The target is a protein-tyrosine-phosphatase from Tupanvirus.

Target sequence: MDLITKIKPGLFLGSAKHITNSSELDKLNINVIINCCDEIEHELSMKYVIEHFPINDDGLDNSFVKYMDQAVDKINYYLSQNLNVFVHCVQGISRSAAIIIYYLMRYEKVSFNKAYYRLVISRPCILPNITFVKELKKKDIYANSDSDEFFKNKFSDLQI

Starting minibinder sequence: MSPLEEVLRRILRIRQQEVRDARRAAARGGEEARREYRQAIRFLKNQLEIYAFVFGDEDPDDIDFEAYIDQ

Here is the predicted structure of the unmutated complex.
Amino acid sequence: MDLITKIKPGLFLGSAKHITNSSELDKLNINVIINCCDEIEHELSMKYVIEHFPINDDGLDNSFVKYMDQAVDKINYYLSQNLNVFVHCVQGISRSAAIIIYYLMRYEKVSFNKAYYRLVISRPCILPNITFVKELKKKDIYANSDSDEFFKNKFSDLQI
Amino acid sequence: MSPLEEVLRRILRIRQQEVRDARRAAARGGEEARREYRQAIRFLKNQLEIYAFVFGDEDPDDIDFEAYIDQ
Repeated sequence: MDLITKIKPGLFLGSAKHITNSSELDKLNINVIINCCDEIEHELSMKYVIEHFPINDDGLDNSFVKYMDQAVDKINYYLSQNLNVFVHCVQGISRSAAIIIYYLMRYEKVSFNKAYYRLVISRPCILPNITFVKELKKKDIYANSDSDEFFKNKFSDLQI
Repeated sequence: MSPLEEVLRRILRIRQQEVRDARRAAARGGEEARREYRQAIRFLKNQLEIYAFVFGDEDPDDIDFEAYIDQ
């Protein structure tokens, strides 16, 4: 079933299906649409502010890395203005899920594992592309348990 | 075991069962059933890849995937 997931007050994740039939967005009083996919472009709207970050889901280009900071900065900006934000890609399982995970990591200051856990318990269908997961792990500055493994790998690389 | 690892292991079990169910449906024939079987396999492989990267030391490419489906 394709449902809209509430991430936190004012922040929602879903699929492009809800843009075509906007009745659920109206019930949620959505003000801002964050479009994370490259397949869909929305026309200008009198109802919504639309931000477009065209990310390719095959993981073979740099579009996720190119847009990930801008996307989460815009999400945070609109939430700080007390606006309700809907984040989507085509199915709401990979691109937009990865963006939400990054938002939680950066603006709620949690580890990748905690951000992923919060999202997957609320939206079990998420399955972000592994290349996005790898990029998010590079940004995982709150992952305290990985420090000893990091030093082991560094010393191994230095020793000949 | 962390809460994330516990949840992802449960999701892996669900996807394994989805593959087994889709395999049986595809054995009865039909192009839609075969497409759903291929999709179930892709989802299980992707889920396993994430799990291995986050928690495991093993490369998922080293796993006998056919045996894994039936675990």

All structures here are computer models of the binder with its target, so every outcome is a prediction, not a measurement.

## Step 1

What happens when the starting binder, the first parent, takes Pro3→Arg, Arg15→Phe, Phe43→Tyr and Ile50→Met? Pro3 rests on target Tyr117, Arg15 grazes the Pro124–Leu127 loop, Phe43 meets Leu127, and Ile50 sits against Tyr116, Pro128 and Val133.

The variant ranks far worse and is dropped. No reliable pose emerges, so no single mutation can be blamed.

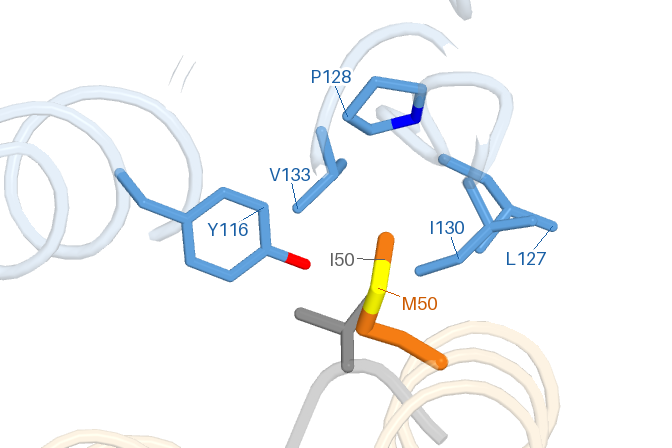
Ile50→Met near target Tyr116, Pro128 and Val133, with the old side chain gray, the new one orange and target residues blue. The close-ups each come from a single predicted structure, whose polar contacts are dashed; a bond that most other predictions lack is treated as absent in the text.

## Step 2

Asn46, in the binder's second helix, lies against target Leu127. How does Asn46→Lys fare?

It is expected to be a stronger binder and becomes the parent. Lys46 also touches Leu127. Its longer carbon chain may cover the leucine better, and lysine generally suits a helix better than asparagine.

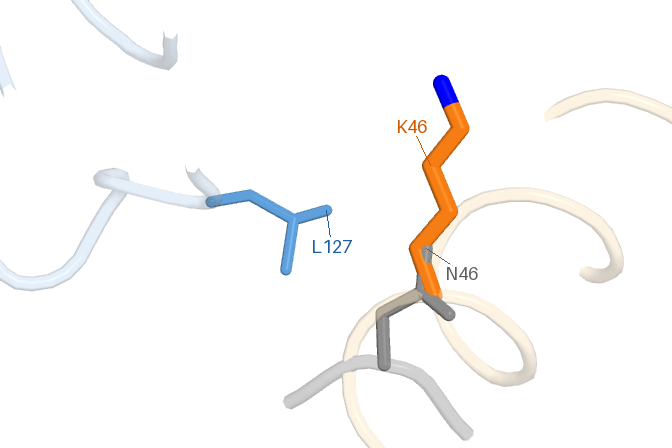
Asn46→Lys beside target Leu127.

## Step 3

Leu8, in the binder's first helix, only brushes target Tyr116 and Val120. What does Leu8→Tyr do?

The design ranks far worse, and Leu8 stays. Tyr8 meets Tyr116 and hydrogen-bonds to Asn113, but the pose shifts. Binder Pro3 trades Tyr117 for Lys152 and Val7 gains Phe155, while Leu4 and Ile50 lose Tyr116. The ring probably needs more room than this spot offers.

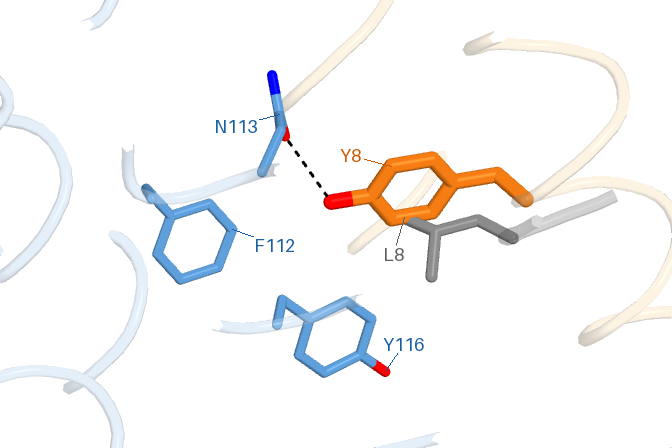
Leu8→Tyr near target Phe112, Asn113 and Tyr116, with the old binder overlaid on the new pose.

## Step 4

Does Val54→Leu matter, given that this second-helix valine barely reaches target Phe112, Asn113 and Val133?

The ranking hardly moves, so the parent stands. Leu54 settles against Phe112 and Lys137, while binder Glu6 and Val7 gain target Phe155 and Ile14 gains Ile160. These extra contacts bring no clear predicted benefit.

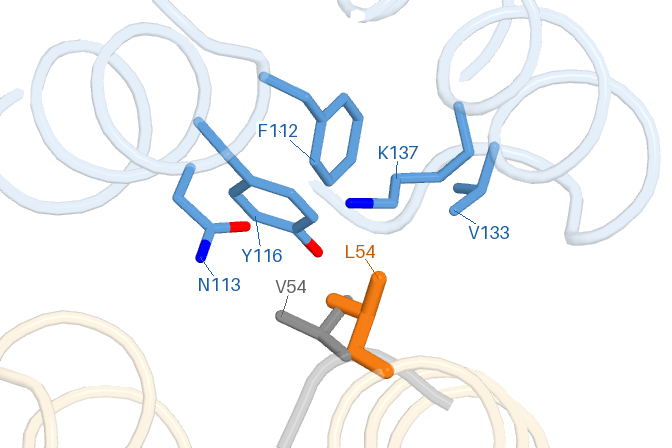
Val54→Leu near target Phe112, Val133 and Lys137.

## Step 5

The binder's Arg15 skims the target loop from Pro124 to Leu127. What follows from Arg15→Val?

A much weaker binder is expected, and Arg15 is kept. Val15 makes no lasting target contact. Lost reach and valine's poorer fit in helices may contribute, though so light a contact hardly explains so large a drop.

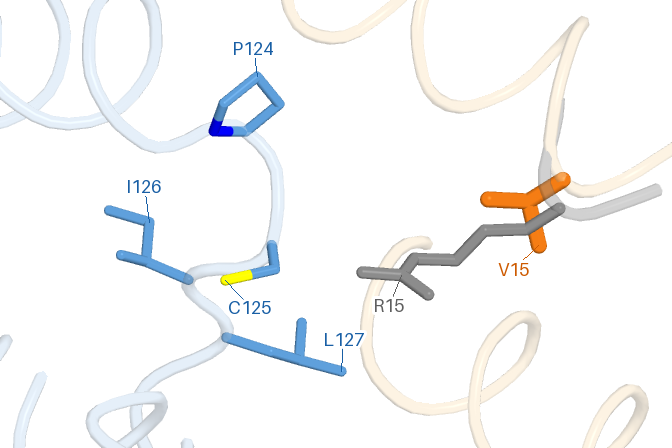
Arg15→Val beside target Pro124, Cys125, Ile126 and Leu127.

## Step 6

How does the binder respond to Ser2→Gln, Glu49→Pro, Phe53→Val and Val54→Lys? Ser2 has no steady partner, Glu49 touches target Ile130, Phe53 spans Ile130, Val133, Lys134 and Lys137, and Val54 lies near Phe112.

This combination ranks far worse and is discarded, with no trustworthy pose. Proline could disrupt the second helix, and lysine puts charge by a nonpolar patch, but neither effect is isolated.

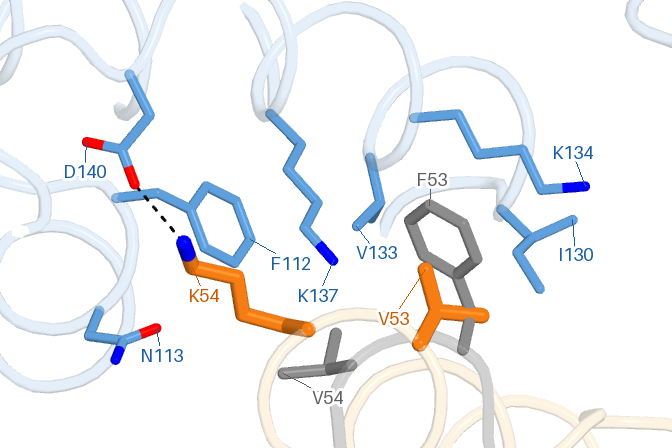
Phe53→Val and Val54→Lys near target Phe112, Ile130, Val133 and Lys137.

## Step 7

With binder Leu8 lightly touching target Tyr116 and Val120, what does Leu8→Ile bring?

It ranks worse, leaving the parent in place. Ile8 grazes the same residues, so the contacts do not explain the loss.

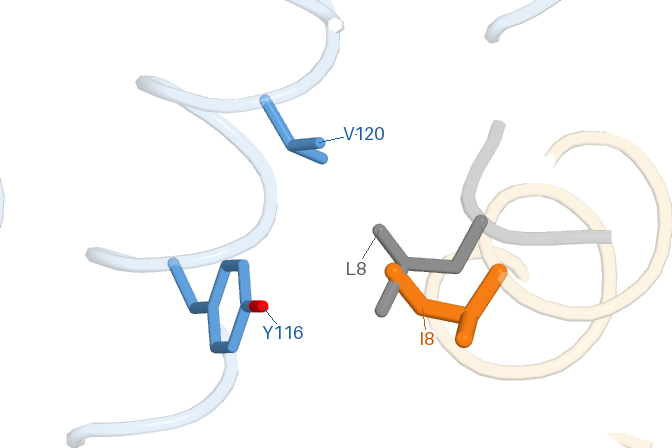
Leu8→Ile beside target Tyr116 and Val120.

## Step 8

Glu49, in the binder's second helix, leans on target Ile130. What is the effect of Glu49→Trp?

The variant is expected to be a far weaker binder and is set aside. Trp49 still touches Ile130, but neighboring binder Ile50 loses target Val133. The bulky ring may disturb how the helix sits.

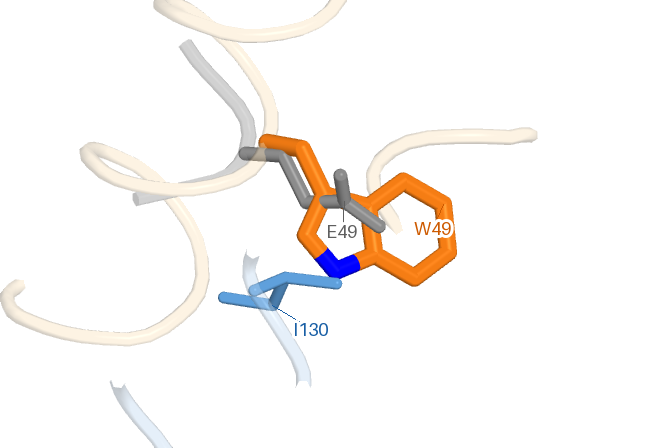
Glu49→Trp beside target Ile130.

## Step 9

What comes of Leu4→Asn, Leu8→Lys, Ile11→Ala and Lys46→Pro in the binder? Leu4 contacts target Asn113, Tyr116 and Tyr117, Leu8 brushes Tyr116 and Val120, Ile11 brushes Val120 and Pro124, and Lys46 meets Leu127.

Together they rank far worse, and none is kept. The model finds no dependable pose. Stripping nonpolar surface from the first helix and putting proline in the second are both plausible causes.

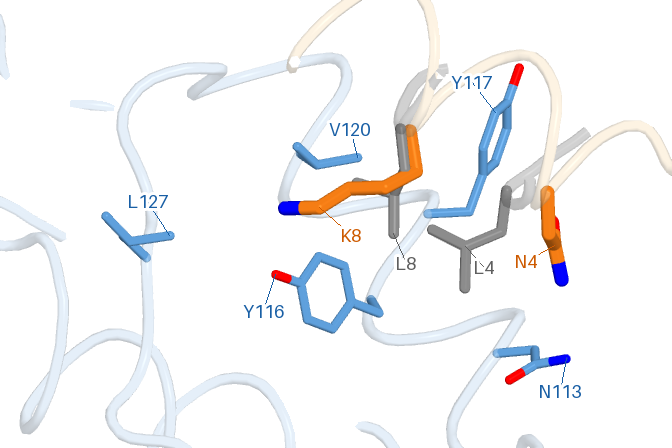
Leu8→Lys and Leu4→Asn near target Asn113, Tyr116, Tyr117 and Val120, with the variant overlaid on the parent's pose.

## Step 10

Binder Glu6 has no steady target contact, Glu49 touches Ile130, Phe53 covers Ile130, Val133, Lys134 and Lys137, and Val54 grazes Phe112, Asn113 and Val133. How do Glu6→His, Glu49→Gln, Phe53→Val and Val54→Phe fare together?

A weaker binder is expected, so the parent remains. His6 stays free and Gln49 keeps Ile130. Val53 holds Ile130 and Val133 and forms a backbone hydrogen bond to Lys137, while Phe54 meets Phe112, Asn113 and Tyr116. The pose shifts: binder Asp61 gains a salt bridge to Lys134, and Leu4 loses Tyr116. The new polar contacts may not offset the altered packing.

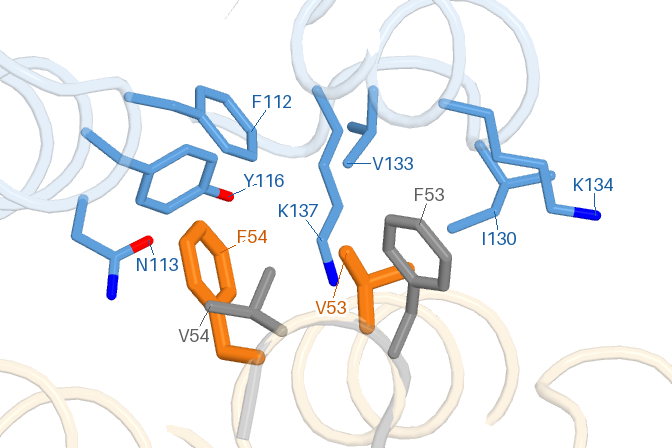
Phe53→Val and Val54→Phe near target Phe112, Tyr116, Ile130, Val133 and Lys137.

## Step 11

What happens with the binder mutations Val7→Glu, Gln47→Phe, Ile50→Ser and Phe53→Tyr? Val7 touches target Tyr117, Gln47 touches Leu127, Ile50 nestles among Tyr116, Leu127, Pro128 and Val133, and Phe53 spans Ile130, Val133, Lys134 and Lys137.

The set ranks far worse and is rejected, with no convincing pose. Polar side chains at 7 and 50 may weaken nonpolar packing, though the four effects cannot be separated.

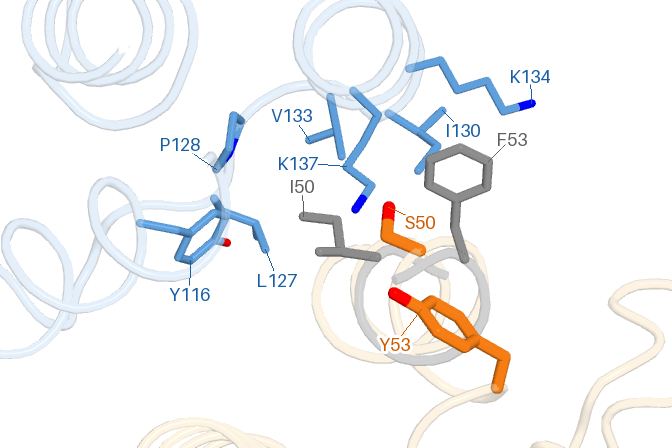
Phe53→Tyr and Ile50→Ser near target Tyr116, Pro128, Val133 and Lys137, with the variant overlaid on the parent's pose.

## Step 12

Binder Arg10 and Val19 lack steady target contacts, Phe43 rests on Leu127, and Val54 just reaches Phe112, Asn113 and Val133. What do Arg10→Glu, Val19→Thr, Phe43→Asn and Val54→Leu do?

The design ranks better, and all four pass into the new parent. Glu10 lies against target Phe155, Thr19 stays free, Asn43 keeps Leu127, and Leu54 meets Phe112 and Lys137. Binder Leu8 now sits firmly on Tyr116. Val54→Leu alone made little difference, so the gain probably needs at least one of the other mutations.

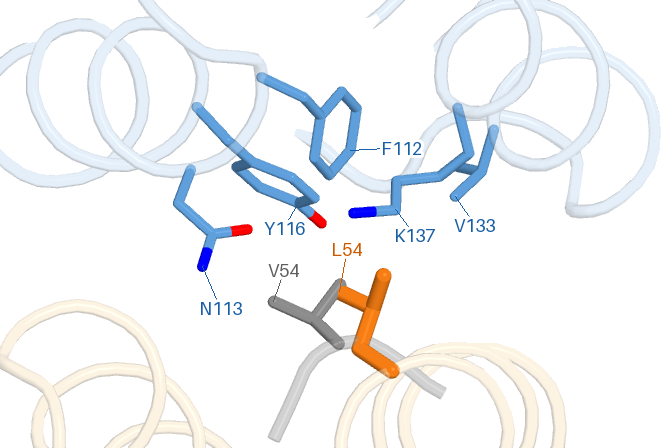
Val54→Leu near target Phe112, Tyr116, Val133 and Lys137.

## Step 13

Binder Glu49 still touches target Ile130. Does reversing its charge with Glu49→Lys matter?

The variant ranks about level with the parent and is not adopted. Lys49 only skims Ile130, suggesting that neither this charge nor a close contact is essential.

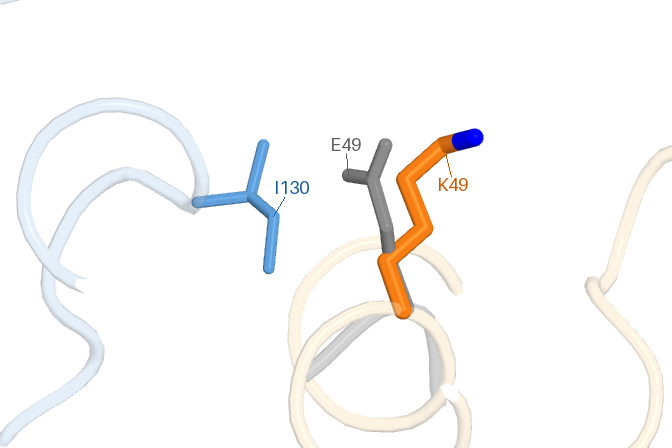
Glu49→Lys beside target Ile130.

## Step 14

In the binder's first helix, Glu6 now grazes target Phe155. What does Glu6→Ser change?

Predicted binding is much the same, and Glu6 stays. Ser6 has no steady partner, so the glancing contact probably contributes little.

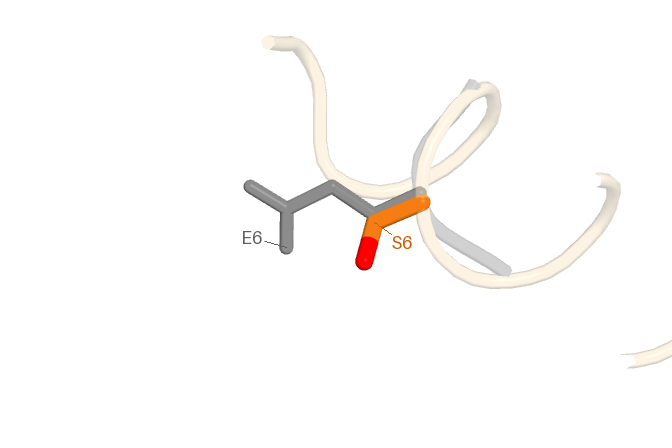
Glu6→Ser, with no target residue close enough to draw.

## Step 15

Glu36, in the binder's second helix, makes no steady target contact. How does Glu36→Asp compare?

It ranks about the same and is not carried forward. Asp36 keeps the charge and also stays clear of the target, which likely explains the tie.

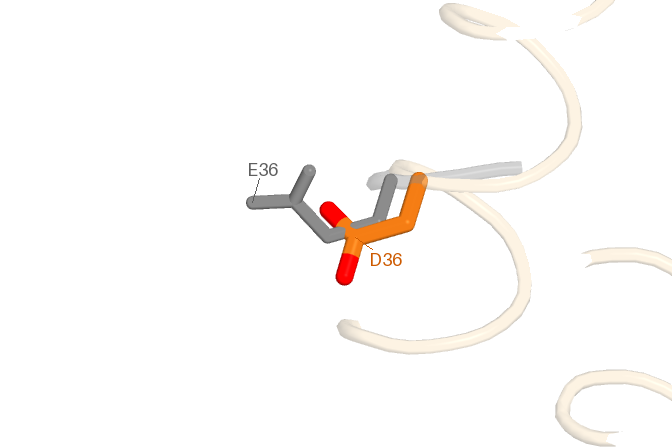
Glu36→Asp, with no target residue close enough to draw.

## Step 16

Binder Leu8 now rests on target Tyr116. What does Leu8→Ile do in this parent?

The ranking is essentially unchanged, so Leu8 remains. Ile8 keeps the Tyr116 contact. The same mutation ranked worse in step 7, suggesting that its effect depends on the rest of the binder.

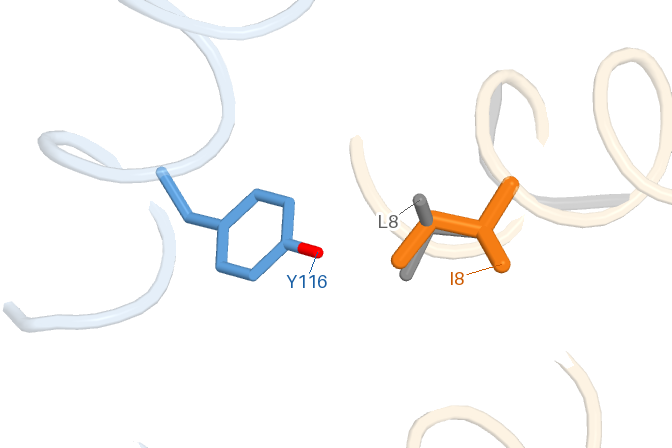
Leu8→Ile beside target Tyr116.

## What the target wants

The best design comes from step 12. It carries Arg10→Glu, Val19→Thr, Phe43→Asn, Asn46→Lys and Val54→Leu, ranks better than the start, and has a confidently predicted interface.

Final sequence: MSPLEEVLREILRIRQQETRDARRAAARGGEEARREYRQAIRNLKKQLEIYAFLFGDEDPDDIDFEAYIDQ

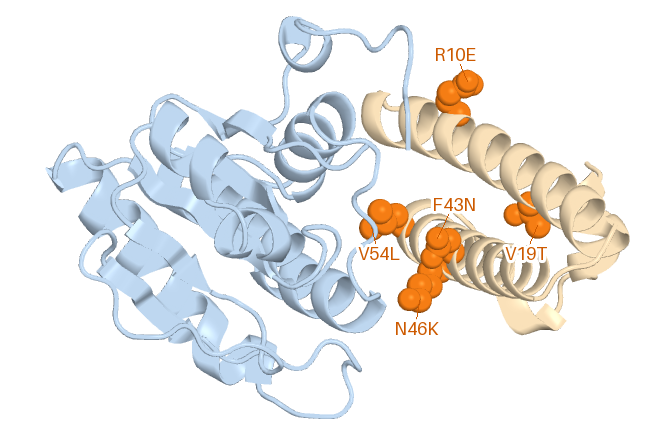
The whole final complex, with the target pale blue, the binder pale orange and side chains that differ from the start as orange spheres.

The predictions favor two intact helices presenting mostly nonpolar side chains. On the binder's first helix, Pro3, Leu4, Val7 and Leu8 cover the target's Tyr116, Tyr117 and Val120. Glu10 meets Phe155, Ile11 and Ile14 meet Leu158 and Ile160, and Arg15 reaches Ile160. Position 8 does best with a medium aliphatic side chain, and position 15 prefers arginine to valine.

On the second helix, binder Ile50, Phe53 and Leu54 cover the patch around target Phe112, Tyr116, Pro128, Ile130 and Val133, although Ile50 and Phe53 were never changed alone. Polar side chains serve around target Leu127, where lysine at binder position 46 is the only mutation to rank better by itself. Position 49 accepts glutamate or lysine, and positions 6 and 36 tolerate the shorter side chains tried.

The predictions argue against tyrosine at 8, tryptophan at 49 and valine at 15. Less certainly, since these came only in groups, they disfavor proline within the second helix and polar replacements at 4, 7, 8, 50 and 54.